Target, a bacterial MOSC domain-containing protein: MSAARTGQVVAVCSSPTGGVPKYPQLQVEVGPHGIDGDYHAGPYNRHKKKGEPEPNRRQLTIVAQEVLDEMNLLLDIQLKPGDLAENVLVWGLGDLSDLQPGDRLRLGPVLVEVTAQNQPCKTVAVYHPLLVKHLYGRRGVTAVVLEPGTLRPGDPVTLLRATAAPAGDG

Starting design, a 67-residue minibinder: SKLEELEELMKKIREYYRKYGDDDEAESILEAARAILKYESIEDAIEFLEDVLKQLKEELEAKEAEQ

Predicted starting complex, target first:
């Protein structure tokens, strides 16, 4: 294995309801379709309101602690784990803005595959009216679960880049 | 005018998300633009929406290349 981007899980968060915040937990059980008890878990996409149901491609959301830190400094606010509606808060991998669909993250015993950069969420404007603007393209990634397991703060994280051409250069 | 330009960009954002996303995602972008208009400037709001549309076009093109 060549040198890989590695980091750690800072927090794991869930909520039975949509919006903000999600709540830090001592651990979460990551099932085949997301975190047990979390609003966004399940086999079908809850955001698709029209047409036929689609598979859930947003089973987990993963956000960088670095982004929370940057927003807190920039906007003079106090974002805490779960405040951006993330399931998994990670540190040590940068802001995740360069991750692409197909990239994988090993999160302790859990393996996930990135499906997209996370979509904007106006509910975070409760923290600051310009937060959605500053988070655009930097609110982490959505992913699907490939290997379930129990995930805890402190667990190691490893980025496993897809090798599909032509991927954007980092 | 700048206001007409802003309104046209907002319309394009709604059209994109109506086809490829949902109304909540569109409203998230539009509320951000309104906040920029209120706290910064109309020029900055236009620039923000132009940047978003550019990024959405790039993402759509990448998806179509995968199919």

The site ran from target Gln119, Pro120 and Cys121 in a loop, through helical Lys122, to Pro129, Leu130, Val132, Lys133 and Tyr136 in and around a short helical stretch. The starting binder laid its second helix across this surface, with its third helix beside Lys133 and Tyr136. All structures and binding effects described here were computed, and none was measured.

## Round 1: E40I

Binder Glu40, in helix 2, lay against target Leu130 and formed a salt bridge with Lys133. Swapping it for isoleucine was predicted to be damaging. Ile40 only grazed those two residues, so the binder probably gave up a charge pair without gaining hydrophobic packing in return.

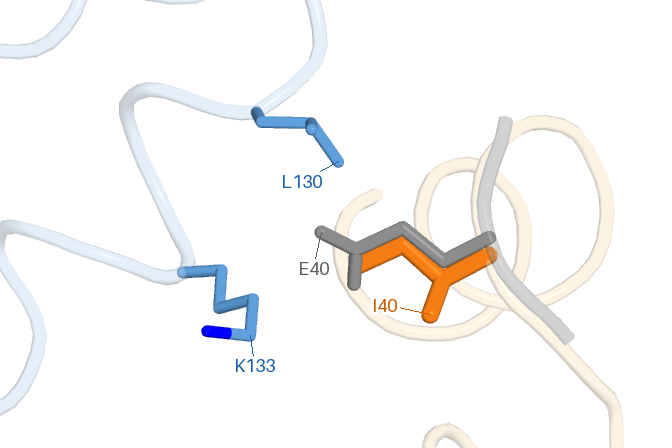
E40I beside target Leu130 and Lys133, with the old side chain gray, the new one orange and the target's residues blue. Each close-up shows one of several predicted models, with close polar atoms joined by dashes; the description keeps to bonds found in a majority of the models.

## Round 2: S28E

In helix 2, binder Ser28 sat against target Pro120, Cys121 and Lys122 and hydrogen-bonded to the Lys122 backbone. Glutamate here was predicted to be damaging. It kept the packing but lost that bond, and binder Gln55 lost its hydrogen bond to target Tyr136. A short hydroxyl side chain seemed better suited to approaching the backbone.

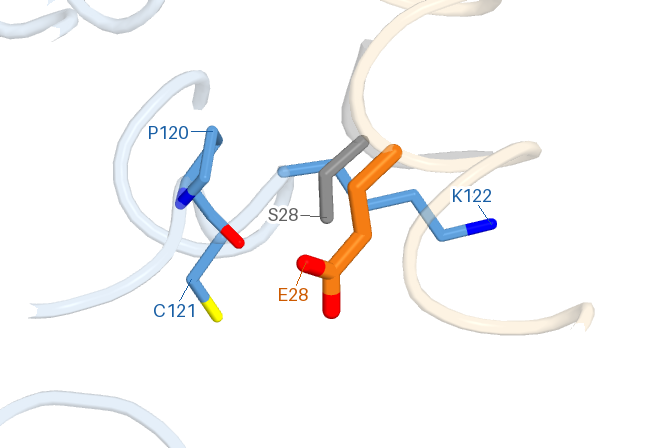
S28E with target Pro120, Cys121 and Lys122.

## Round 3: F48L

This swap replaced binder Phe48, which rested on target Lys133 and Tyr136 from helix 3. The prediction was that leucine would be severely damaging. No reliable binding arrangement emerged, leaving no contacts to inspect. The smaller, branched side chain may have been unable to replace the ring's broad, flat surface.

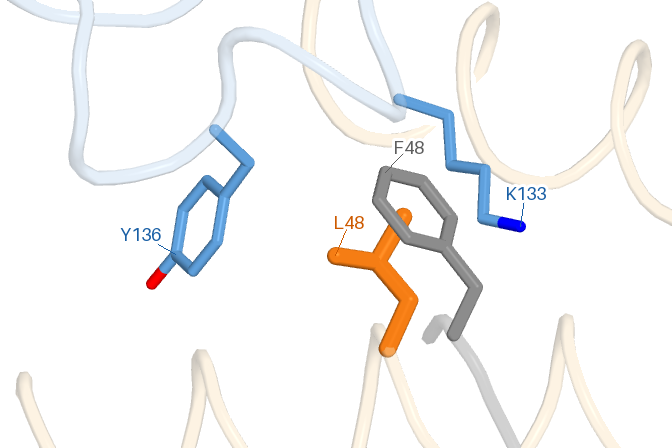
F48L near target Lys133 and Tyr136.

## Round 4: F48Y

Tyrosine added a hydroxyl to the same binder ring that met target Lys133 and Tyr136. This too was predicted to be severely damaging, and again the binder could not be placed with confidence. Aromatic character alone was apparently insufficient, perhaps because the hydroxyl lacked room or a polar partner.

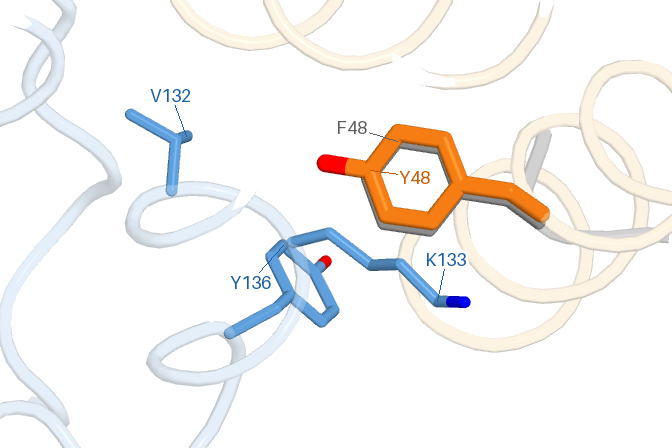
F48Y near target Val132, Lys133 and Tyr136.

## Round 5: I29M

Binder Ile29, in helix 2, touched target Pro120. Methionine was predicted to be advantageous, and this variant became the working design. Met29 lay against target Tyr136 instead, plausibly because its flexible, unbranched chain could reach the ring. The gain came despite three lost binder contacts: the Glu25 salt bridge to target Arg58, Ser28 packing against Pro120, and the Gln55 hydrogen bond to Tyr136.

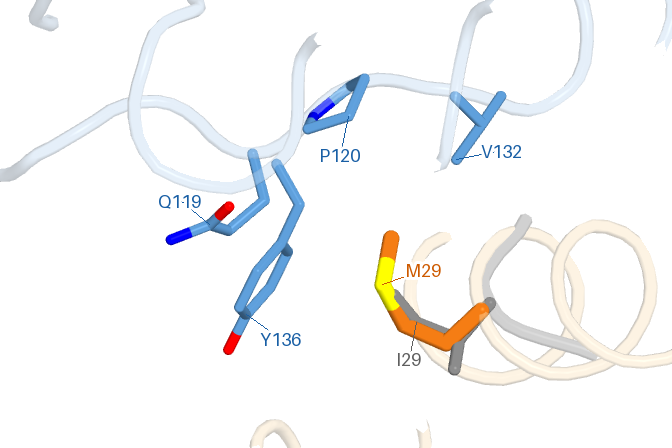
I29M among target Gln119, Pro120, Val132 and Tyr136.

## Round 6: M29W

The binder's new Met29, in contact with target Tyr136, was swapped for tryptophan. The result was predicted to be severely damaging. Trp29 touched target Gln119 and Pro120 as well as Tyr136, while binder Glu25 came away from Gln119. The rigid double ring may have crowded the interface, so that touching more residues did not mean fitting better.

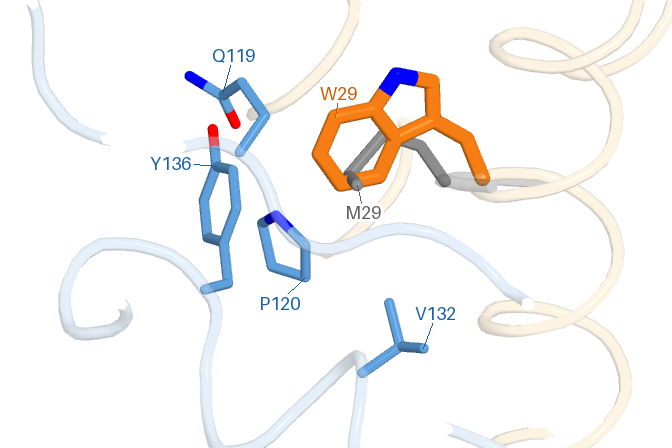
M29W among target Gln119, Pro120, Val132 and Tyr136.

## Round 7: I36V

Valine shortened binder Ile36, a helix 2 residue lying against target Lys133. The swap was predicted to be tolerated, with no clear change, and the working design kept isoleucine. Val36 held the same contact, suggesting that either side chain could cover the hydrocarbon part of the lysine.

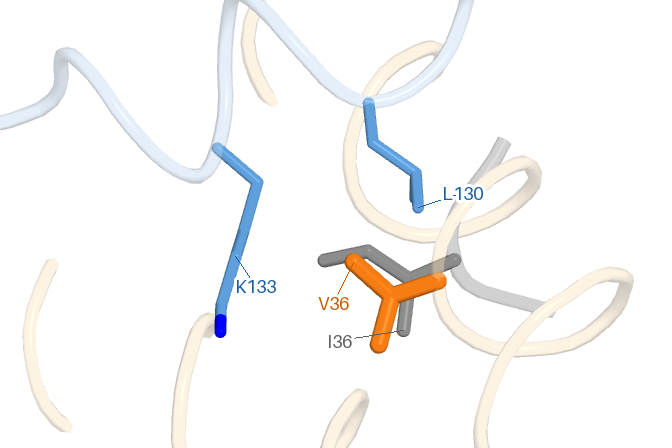
I36V beside target Leu130 and Lys133.

## Round 8: E25Q

Binder Glu25, early in helix 2, rested against target Gln119 in the working design. Its neutral counterpart, glutamine, was predicted to be advantageous and was carried forward. Gln25 hydrogen-bonded to the backbone of target Pro120. An amide can donate a hydrogen bond to a carbonyl oxygen, which a charged carboxylate cannot, and this likely explained the gain.

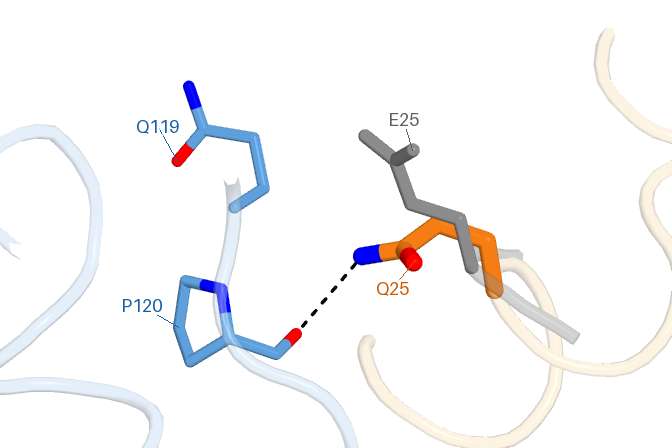
E25Q with target Gln119 and Pro120.

## Round 9: K11R

Binder Lys11, in helix 1, had no lasting contact with the target. Arginine was predicted to be neutral and was not kept. It made no steady contact either, as might be expected when one positive residue replaces another away from the site.

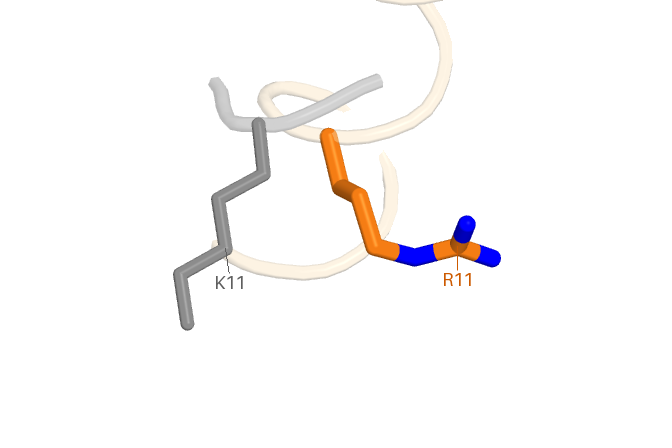
K11R, with no target residue close enough to be drawn.

## Round 10: V52M

From helix 3, binder Val52 pressed against target Tyr136. A swap to methionine was predicted to be damaging. Met52 still touched Tyr136, so the contacts did not explain the result. Possibly the compact valine fitted a space that a longer, more mobile chain filled awkwardly.

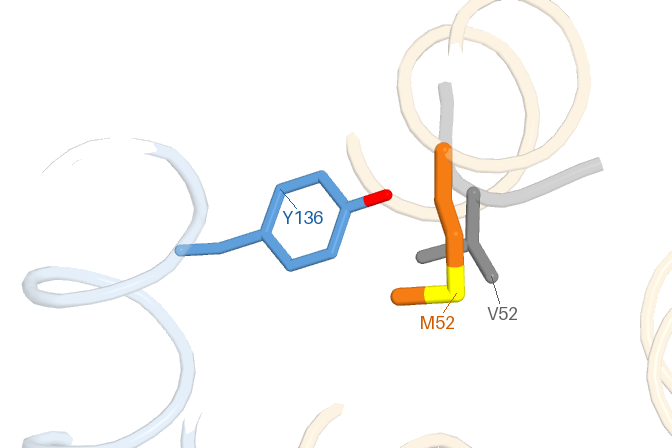
V52M beside target Tyr136.

## Round 11: Y39R

Binder Tyr39, late in helix 2, lay on target Pro129. Arginine was predicted to be tolerated but offered no clear benefit, so tyrosine stayed. Arg39 touched both Pro129 and Leu130, and its long stem may have stood in for the ring.

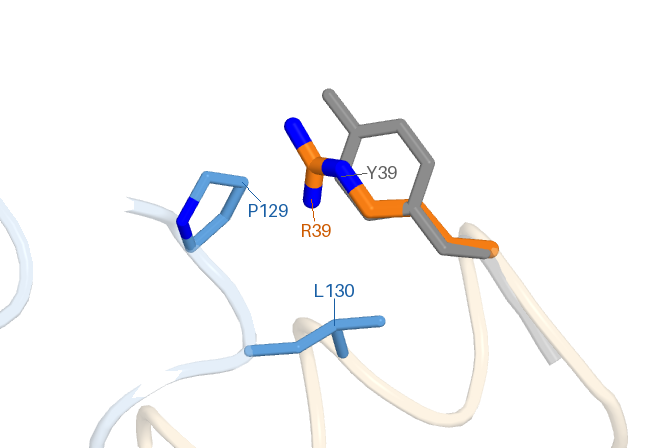
Y39R with target Pro129 and Leu130.

## Round 12: A35R

One helical turn earlier, binder Ala35 also touched target Pro129. Here arginine was predicted to be damaging. The Pro129 contact remained, giving no obvious cause. One possibility was that the positive charge sat poorly next to a nonpolar patch, with no partner to balance it.

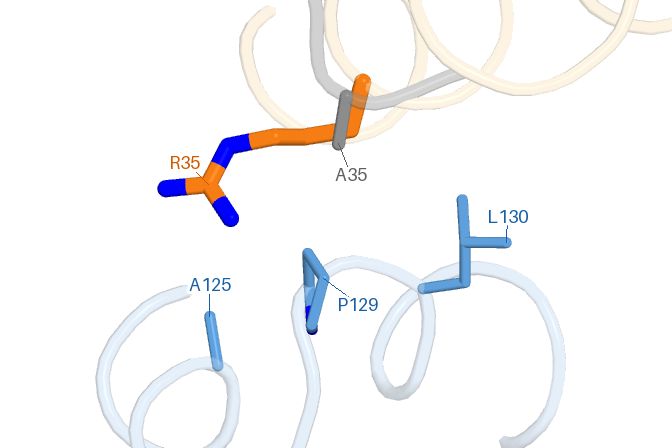
A35R near target Ala125, Pro129 and Leu130.

## Round 13: I36Q

Glutamine put a polar group in place of binder Ile36, against target Lys133. The swap was predicted to be damaging. Gln36 still touched the lysine, and binder Ala32 now did too, but the salt bridge from binder Glu40 disappeared. Together with the valine result, this suggested that a nonpolar residue here helped hold Lys133 in position for that bridge.

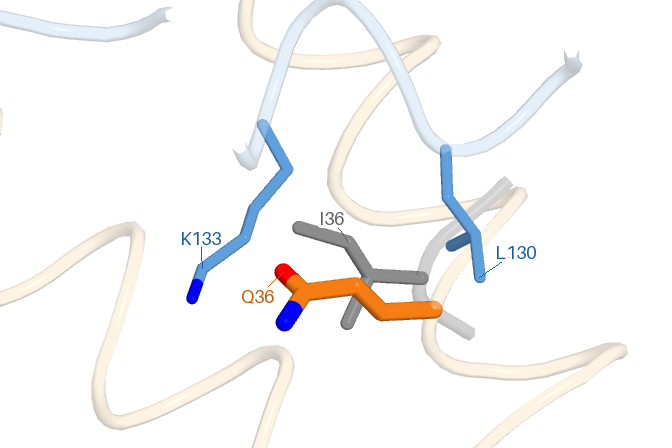
I36Q beside target Leu130 and Lys133.

## Round 14: A32L

Binder Ala32, in the middle of helix 2, faced target Val132. Enlarging it to leucine was predicted to be severely damaging. The complex no longer had a dependable modelled arrangement. The helix probably passed too close to the target here to admit much more than a methyl group.

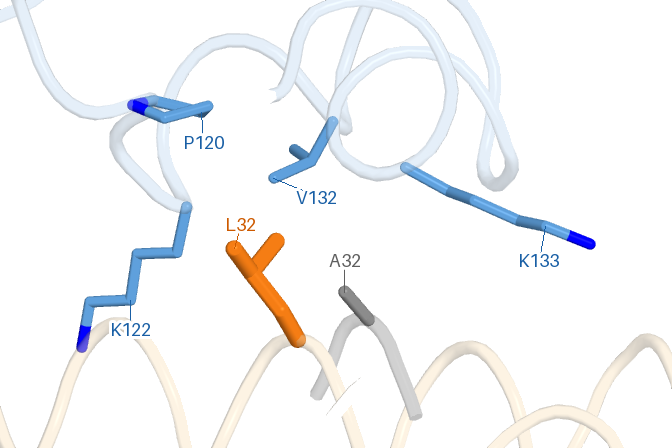
A32L among target Pro120, Lys122, Val132 and Lys133.

## Round 15: A35L

Leucine was next tried in place of binder Ala35, against target Pro129. This swap was predicted to be tolerated, with little net effect, and alanine remained. Leu35 kept the Pro129 contact. The position evidently had spare room, so the trouble with arginine more likely lay in its charge or greater length.

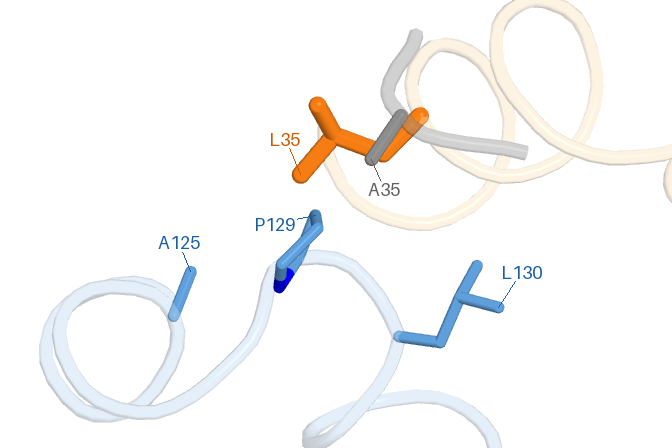
A35L near target Ala125, Pro129 and Leu130.

## Round 16: S1G

Ser1, at the binder's N-terminus, made no steady contact with the target. The prediction for glycine was neutral, and the working design was unchanged. Gly1 also stayed clear of the target, which probably explained the lack of effect.

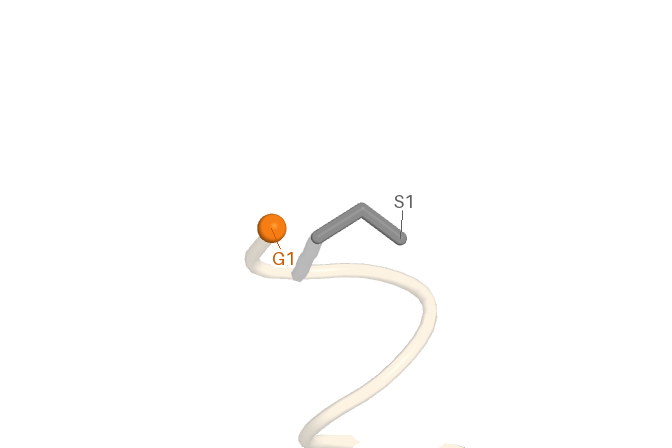
S1G, with no target residue close enough to be drawn.

## Round 17: D51R

Binder Asp51, in helix 3, only brushed target Tyr136. Reversing its charge with arginine was predicted to be advantageous, and the swap joined the working design. Arg51 hydrogen-bonded to the backbone of target Lys133. It likely supplied both the reach and the donor groups that aspartate lacked for binding a backbone carbonyl.

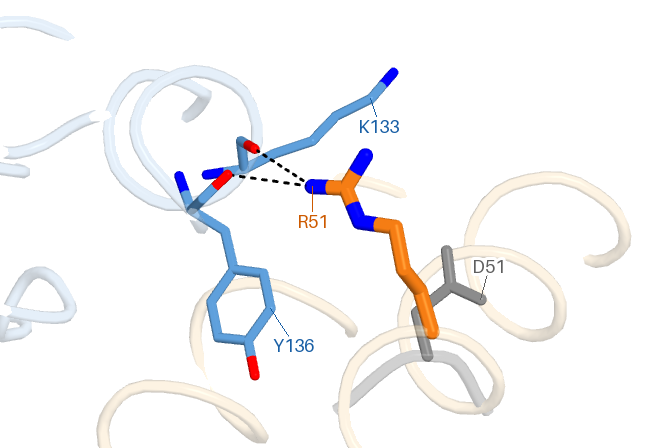
D51R with target Lys133 and Tyr136.

## The final design

The best design overall carried I29M, E25Q and D51R: SKLEELEELMKKIREYYRKYGDDDQAESMLEAARAILKYESIEDAIEFLERVLKQLKEELEAKEAEQ

It was predicted to bind far better than the starting design, with a confidently modelled interface.

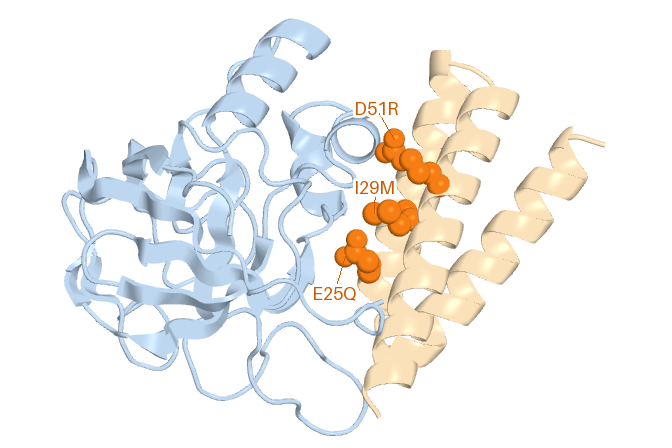
The whole final complex, with the target pale blue, the binder pale orange and the side chains that differ from the start as orange spheres.

## What the target wants

The predictions favored a closely fitted nonpolar patch around target Val132, Lys133 and Tyr136. On the binder, that meant phenylalanine at 48, a small alanine at 32, flexible methionine at 29, compact valine at 52, and isoleucine or valine at 36. The largest predicted losses came from leucine or tyrosine at 48, leucine at 32 and tryptophan at 29. Methionine at 52 and glutamine at 36 were also unfavorable.

Around this patch, the predictions favored binder side chains that hydrogen-bonded to the target's backbone: Gln25 to Pro120, Ser28 to Lys122 and Arg51 to Lys133. Glutamate or aspartate fared worse at these positions. Acidic residues appeared better placed opposite the target's lysine side chains, where Glu40 paired with Lys133 and Glu31, which was never varied, paired with Lys122.

The edge by target Pro129 was more permissive. Binder position 39 accepted tyrosine or arginine, and 35 accepted alanine or leucine, though not arginine. The swaps at binder positions 1 and 11, away from the site, made no clear predicted difference.